The target is CsgH, a chaperone of curli-like amyloid fiber formation from Desulfocurvibacter africanus: MQGKLVSTTRDGLLHVQAVCVSKLQGRVSYELQVCKRGAGGVASSRQAGAKLALVGETPLADLRLSVGSKDVLSVVLRLRMDGHVASAELIHP

The starting binder is an antibody Fv: VH: EVQLVESGGGLVQPGGSLRLSCAASGFTISDYYIHWVRQAPGKGLEWVASINEGFGSIYYADSVKGRFTISADTSKNTAYLQMNSLRAEDTAVYYCARQGDRPSLAYWGQGTLVTVSS VL: DIQMTQSPSSLSASVGDRVTITCRASQSIYYNLAWYQQKPGKAPKLLIYSADTLQSGVPSRFSGSRSGTDFTLTISSLQPEDFATYYCQQGNDIPYTFGQGTKVEIK

The two are predicted to dock like this:
């Protein structure tokens, strides 16, 4: 079981998708933390939940963020399934 | 069916302590952020604390930091708010609520009243 | 902390009226805005999340919109059961903060 963060940029917005990748079906719990640091200070957000993960990819969360040229963004995904833990991180720009 | 039930409110003197409970059913409490939100009589809503017990994430409002402790017992599917050094301004209805994959509170308990007075 | 300024503080309207409540954030919160309805003696009820997305089970007469840091809750045709206080809430950063509320009274 692995975590995956996929990002694209459209029309000045950063779109981030959090995904569980698993070879086994099982219940996955997740926590997603976003930290943005920029001219206006630091902002952060957090999400959590659980889903039934199927074999292959299972979408967990979908985020859209406005990110300026001077902003630094950190997205951390943590996963747990049957005692196994995984994480993924995305740092922008 | 997702449900949250608060208990443990009551009348207490300033400087006293109370422990609030938030019993959850229809979901596993350690999978979600659980929040305490309070409302003083005739006033608006104020966020107090949150916990994601499964990942050990805990946050407090500055107004309660050092006095209140949020916790959860997954075996009982229950979250707690231990309130110490209570003050008159802590008088409020205390709600527990569940957050999901959006930073919004879709499920609320019915609240428990805490009254702090001499 | 992110301050949420809600207006008006109260309003009176007739059944069938279009009602608009606004909320302004002190900084960008993107779409991290929720609207709640609260009736006396009851817990708040989530109406709108992500600024414009209707919560399951909420009547379609409720809608939300965003323009920059300005957010609007609209009730297209006010019903007697819509008498309540409405709150906005930002979820962009801890501490989560609420507007001061808008009391809607039926004439």
């Amino acid at each position: 079981m692995q975590g995956k963060l996929v990002s694209t940029t459209r029309d000045g917005l950063l779109h981030v998708q959090a995904v569980c990748v698993s070879k086994l079906q099982g219940r996955v719990s997740y926590e997603l933390q976003v930290c943005k640091r920029g001219a206006g200070g630091v902002a952060s957000s957090r999400q959590a939940g659980a889903k039934l993960a199927l074999v292959g990819e299972t979408p967990l969360a979908d985020l859209r963020l406005s990110v300026g040229s001077k902003d630094v963004l950190s997205v951390v995904l943590r996963l747990r399934m049957d005692g196994h833990v995984a994480s993924a991180e995305l740092i922008h720009p | 069916e997702v449900q949250l039930v608060e208990s443990g409110g009551g009348l207490v003197q300033p400087g006293g302590s109370l422990r609030l409970s938030c019993a959850a059913s229809g979901f596993t409490i350690s999978d979600y952020y659980i929040h305490w939100v309070r409302q003083a009589p005739g006033k608006g809503l104020e966020w107090v604390a949150s916990i994601n017990e499964g990942f050990g994430s805990i946050y407090y409002a500055d107004s309660v930091k050092g006095r209140f402790t949020i916790s959860a017992d997954t075996s009982k599917n229950t979250a707690y708010l231990q309130m110490n050094s209570l003050r008159a301004e802590d008088t409020a209805v205390y709600y527990c609520a569940r957050q999901g994959d959006r930073p919004s509170l879709a499920y609320w308990g019915q609240g428990t009243l805490v009254t702090v007075s001499s | 902390d992110i301050q949420m300024t809600q207006s008006p503080s109260s309003l009176s309207a007739s059944v069938g009226d279009r009602v608009t409540i606004t909320c302004r954030a002190s900084q960008s919160i993107y779409y991290n805005l929720a609207w709640y309805q609260q009736k006396p003696g009851k817990a708040p009820k989530l109406l709108i999340y992500s600024a414009d997305t209707l919560q399951s089970g909420v009547p379609s007469r409720f809608s939300g919109s965003r323009s920059g840091t300005d957010f609007t809750l609209t009730i297209s045709s006010l019903q007697p059961e819509d008498f309540a206080t409405y709150y906005c809430q930002q979820g962009n950063d801890i501490p989560y903060t609420f507007g001061q509320g808008t009391k809607v009274e039926i004439k």

The site lies almost entirely on target strands. The heavy chain meets the stretches around target R27 to E31, R46 to A50 and R78 to R80, while the light chain reaches target A43, S44, R46 and the loop residue S66. Numbering runs sequentially along each chain. Every structure, and every gain, loss or tie described here, is a computed estimate rather than a measurement.

Should heavy-chain D31->N be considered a downgrade from the starting design? Yes, a large predicted downgrade. In CDR-H1, D31 forms a salt bridge with target R27, rests against S29 and A50, and shares a backbone hydrogen bond with G49. The mutant cannot be placed reliably on the target. Asparagine is similar in size but neutral, which suggests that the charge matters.

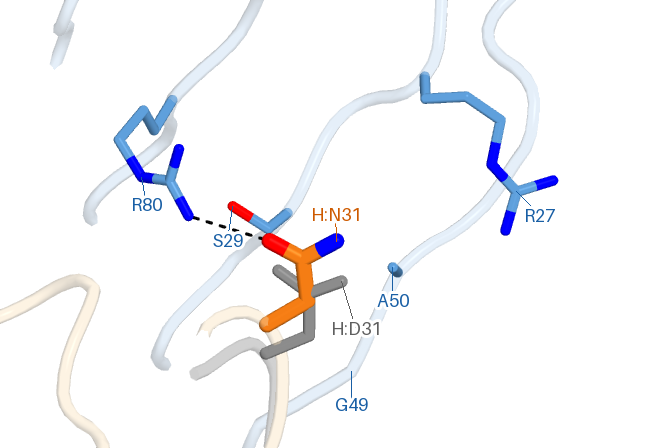
Heavy-chain D31->N near target R27, S29, G49 and A50, with the old side chain gray, the new one orange and target residues blue. The close-ups each come from a single predicted structure, whose polar contacts are dashed; the discussion ignores those that don't recur across predictions.

Would light-chain I94->T bind better or worse than the starting design? Better, by prediction. In CDR-L3, I94 lies against target R46, whereas the smaller, more polar threonine only grazes it. Light-chain D93 also loses a hydrogen bond to the backbone of target S44. These contacts do not explain the gain, but the mutant becomes the current lead.

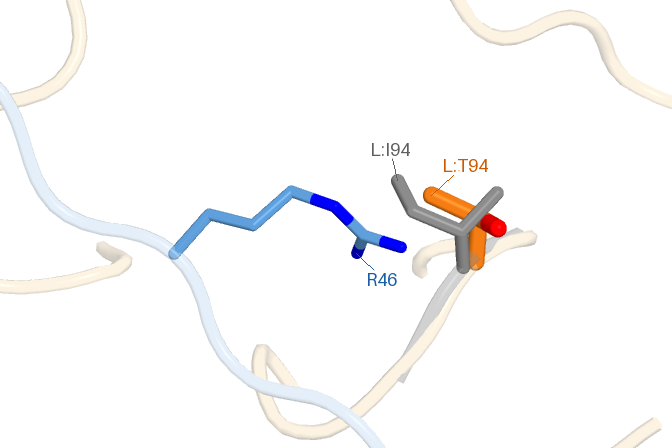
Light-chain I94->T beside target R46.

Does heavy-chain F55->L/D101->Y lose affinity? Yes, predicted affinity falls sharply. The F55 ring in CDR-H2 spans target S29, Y30, E31, R78, L79 and R80, while D101 in CDR-H3 only brushes target Y30, Q47 and A48. No dependable bound structure emerges. Leucine may cover too little surface, or tyrosine may crowd its neighbors; the pair does not tell us which.

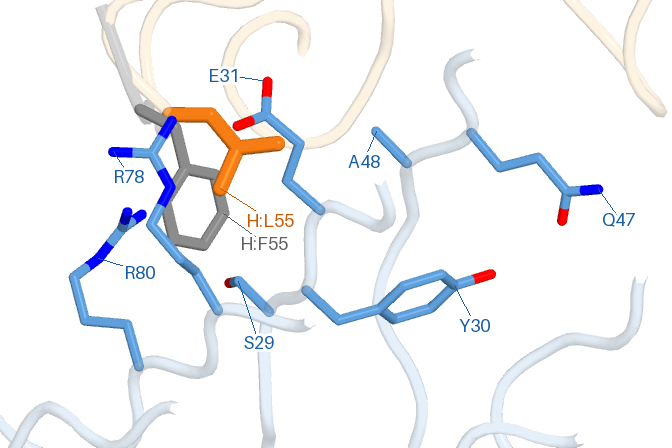
Heavy-chain F55->L, overlaid on the earlier pose, near target S29, Y30, E31, R78 and R80.

How does heavy-chain F55->R compare with the current lead? It probably underperforms by a wide margin. The ring's broad contact gives way to an uncertain binding position. Arginine could in principle pair with target E31, but a flexible, charged chain seems a poor substitute for a flat ring, especially beside target R78 and R80.

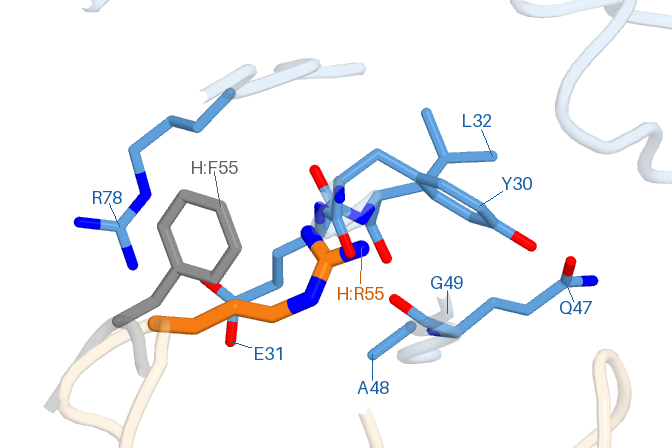
Heavy-chain F55->R, overlaid on the earlier pose, near target Y30, E31 and R78.

Is light-chain Y30->D an upgrade? Yes, a large computed upgrade. The CDR-L1 tyrosine leans on target L65 and S66. Aspartate instead forms a salt bridge with target K36 and a hydrogen bond with S66, and the heavy-chain D101 backbone gains a hydrogen bond to target Q47. A lysine and a hydroxyl plausibly make this a better home for a carboxylate than for a ring. This mutant takes over as the lead.

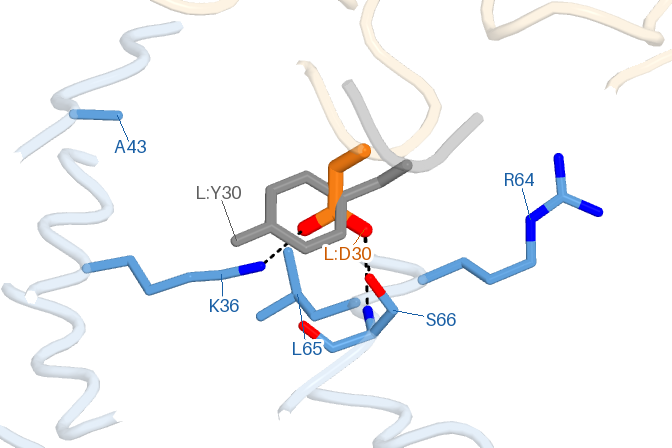
Light-chain Y30->D with target K36, L65 and S66.

Should we count heavy-chain Y59->P as a downgrade? Yes, it is predicted to be one. Y59 in CDR-H2 both lies against target R46 and hydrogen-bonds to it, while proline keeps no stable contact. Hydrogen bonds from heavy-chain S57 to target E31 and from light-chain N92 to target S45 also disappear, though N92 now touches target A43. Proline probably falls short of the arginine and may distort the backbone.

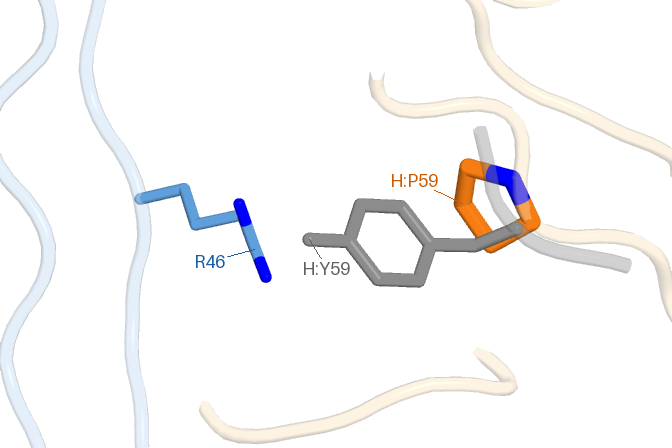
Heavy-chain Y59->P beside target R46.

Would heavy-chain D101->E/light-chain Y31->F bind better or worse than the current lead? The prediction is better. Heavy-chain 101 keeps its backbone hydrogen bond to target Q47, and light-chain 31, in CDR-L1, still sits against target L13 and R64. The unchanged contacts offer no explanation, and neither replacement can take the credit alone. Both are carried forward in the new lead.

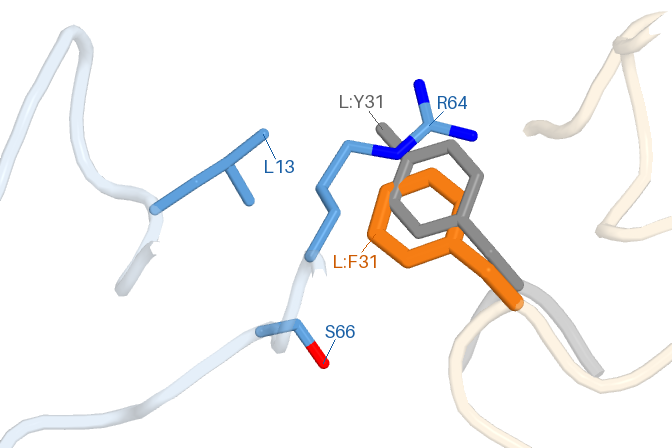
Light-chain Y31->F near target L13, R64 and S66.

Does heavy-chain D31->E/Y33->N lose affinity? Yes, modelled affinity drops. Glutamate preserves the salt bridge to target R27 and touches S29 and A50, but the backbone bond to G49 is gone. In CDR-H1, Y33 hydrogen-bonds to target E31 and covers R46, Q47 and A48; the shorter asparagine loses that bond and hardly reaches the strand. Either replacement could be responsible.

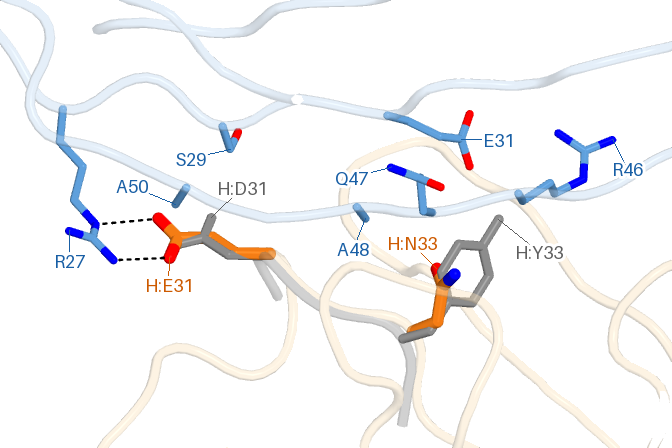
Heavy-chain D31->E/Y33->N with target R27, E31, R46, Q47 and A48.

How does heavy-chain F55->W measure up? It probably matches the current lead, which stays in place. Tryptophan gives up target S29 but still covers Y30, E31, R78, L79 and R80. The patch appears to accept a larger aromatic ring without rewarding it.

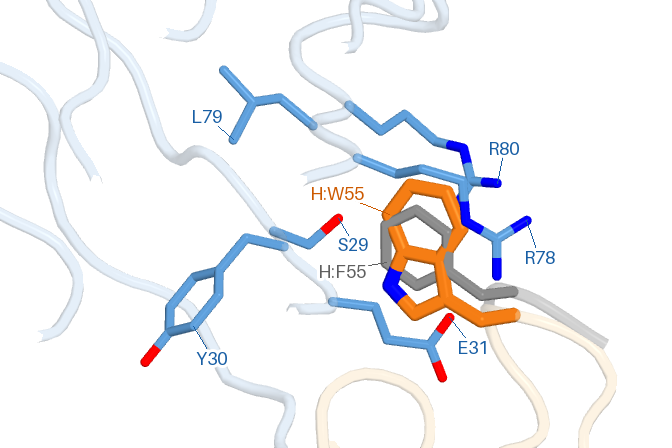
Heavy-chain F55->W with target S29, Y30, E31, R78, L79 and R80.

Is heavy-chain Y33->H an upgrade? No, a predicted downgrade. Histidine retains the hydrogen bond to target E31 and lies against E31, R46 and Q47, but loses A48. The hydrogen bond alone is evidently not enough, and tyrosine's larger ring may fit this strand better.

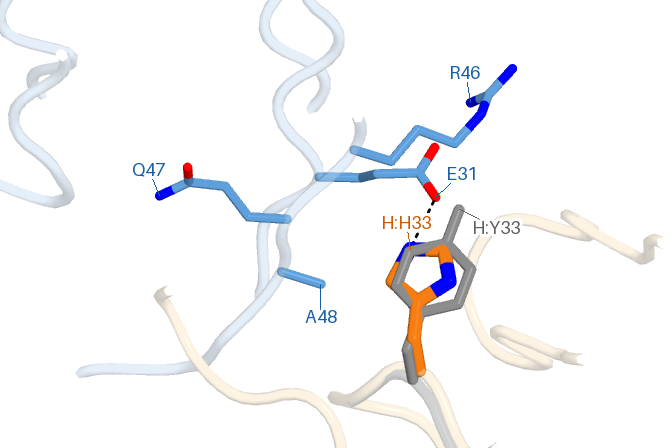
Heavy-chain Y33->H with target E31, R46, Q47 and A48.

Is heavy-chain Y32->F a step down from the current lead? No, it is computed to be a lateral move, and is not kept. Either ring at this CDR-H1 position rests on target G49, where the lack of a side chain exposes the backbone. The tyrosine hydroxyl seems dispensable.

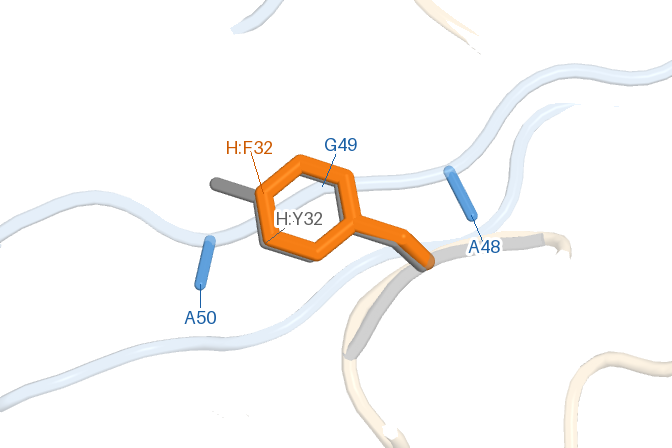
Heavy-chain Y32->F near target A48, G49 and A50.

Would heavy-chain F55->E bind better or worse? Far worse, according to the prediction. With the ring removed from its place across two target strands, the complex has no trustworthy arrangement. Target R78 and R80 might seem to invite an acid, but glutamate offers little flat surface and could be repelled by target E31.

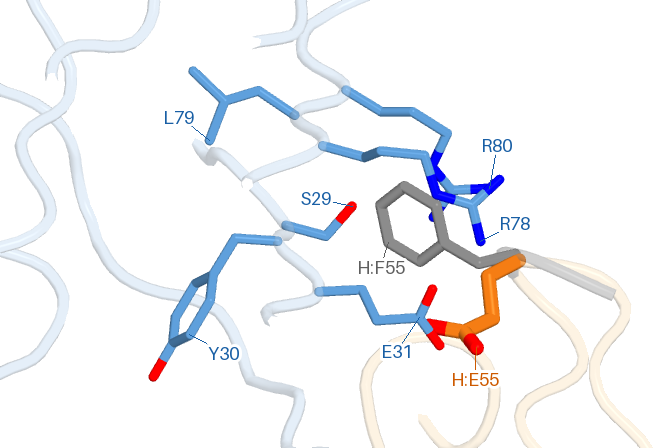
Heavy-chain F55->E, overlaid on the earlier pose, near target E31, R78 and R80.

Does light-chain D30->T lose affinity? Yes, the predicted loss is large. In the current lead, D30 pairs with target K36, touches L65 and S66, and hydrogen-bonds to both the side chain and backbone of S66. Threonine only skims K36 and L65, and a new hydrogen bond from light-chain R66 to target S66 does not make up the difference. With tyrosine also inferior here, the carboxylate looks like the key feature.

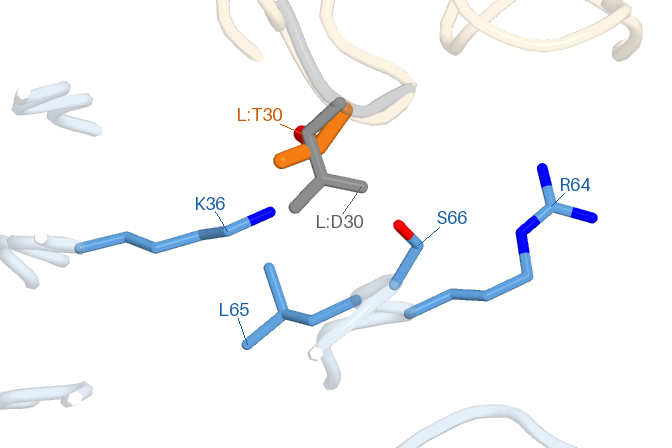
Light-chain D30->T with target K36, L65 and S66.

How does heavy-chain F55->K fare against the current lead? It probably falls far behind. Where phenylalanine bridges the target's E31 and R78 strands, lysine yields no convincing bound model. As with arginine, a positive charge near E31 apparently cannot replace the ring.

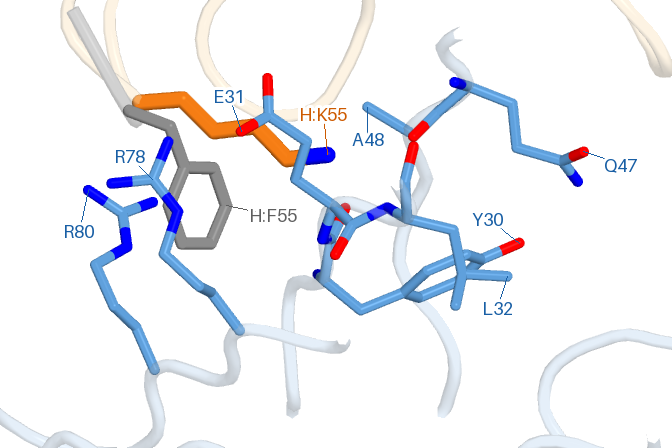
Heavy-chain F55->K, overlaid on the earlier pose, near target Y30, E31, R78 and R80.

Is heavy-chain F55->D an upgrade? No, a severe predicted downgrade. The binding position again becomes uncertain once the ring's contacts are removed. Both signs of charge fare badly here, so the likely requirement is a broad aromatic face, despite the charged target residues around it.

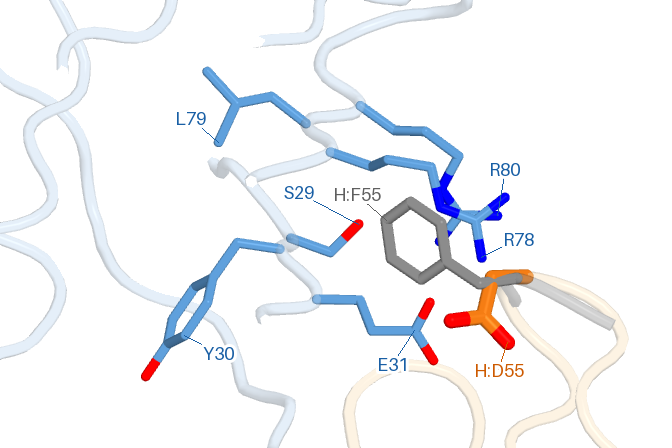
Heavy-chain F55->D, overlaid on the earlier pose, near target S29, E31, R78 and R80.

Should heavy-chain Y59->W/light-chain F31->Q be considered a downgrade? No, it is predicted to be about level, so the lead stands. Tryptophan stays against target R46 without the hydrogen bond, while glutamine leaves target L13 and scarcely meets R64. The binder also shifts. Heavy-chain D31 loses target R27, G49 and A50, but gains a backbone hydrogen bond to S29 and contact with R80, and the heavy-chain S30 backbone bonds to target R80. These new contacts may offset the losses, so the tie says little about either replacement alone.

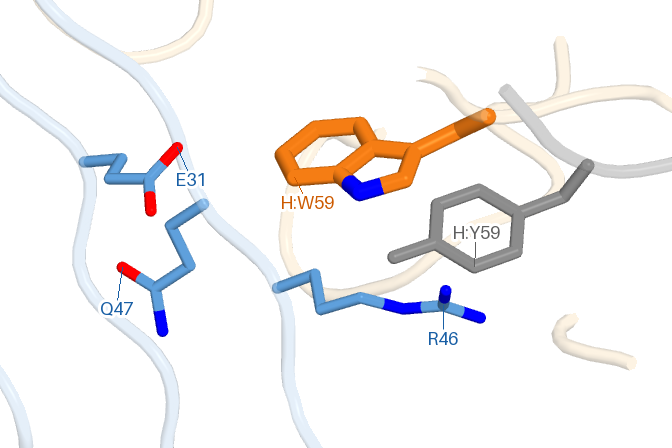
Heavy-chain Y59->W near target E31, R46 and Q47.

Would light-chain S28->K bind better or worse? Neither; predicted binding is about the same, and the replacement is not adopted. This CDR-L1 serine makes only glancing contact with target K36, and lysine makes no lasting contact at all. The backbone hydrogen bond from heavy-chain G54 to target R80 is lost at no evident cost. Position 28 seems peripheral.

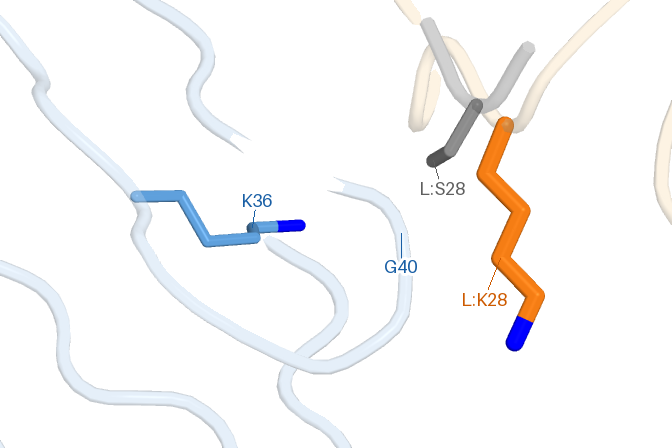
Light-chain S28->K near target K36 and G40.

The best design overall carries heavy-chain D101->E and light-chain Y30->D/Y31->F/I94->T. It has a confidently modelled interface and is predicted to be far better than the start: VH: EVQLVESGGGLVQPGGSLRLSCAASGFTISDYYIHWVRQAPGKGLEWVASINEGFGSIYYADSVKGRFTISADTSKNTAYLQMNSLRAEDTAVYYCARQGERPSLAYWGQGTLVTVSS VL: DIQMTQSPSSLSASVGDRVTITCRASQSIDFNLAWYQQKPGKAPKLLIYSADTLQSGVPSRFSGSRSGTDFTLTISSLQPEDFATYYCQQGNDTPYTFGQGTKVEIK

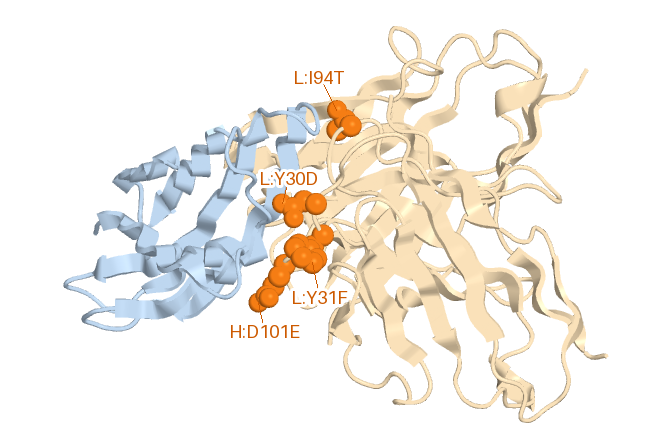
The final complex, with the target pale blue, the binder pale orange and side chains that differ from the start as orange spheres.

For this target, the predictions favor aromatic rings lying across the strands, with acids placed against particular basic residues. Heavy-chain 55 wants phenylalanine or tryptophan over the target's E31 and R78 strands. Heavy-chain 33 does best with tyrosine, which bonds to target E31 while covering R46 to A48, and heavy-chain 59 appears to want a ring against target R46. Aspartate is favored at light-chain 30, facing target K36 and S66, and at heavy-chain 31, facing target R27.

Threonine at light-chain 94 helps for reasons the contacts leave unclear, as does the pairing of heavy-chain E101 with light-chain F31. Heavy-chain 32 accepts tyrosine or phenylalanine, and light-chain 28 serine or lysine. The changes predicted to hurt, and best avoided, are a charge at heavy-chain 55, a smaller residue at heavy-chain 33, proline at heavy-chain 59, and a neutral substitute for either of the two aspartates.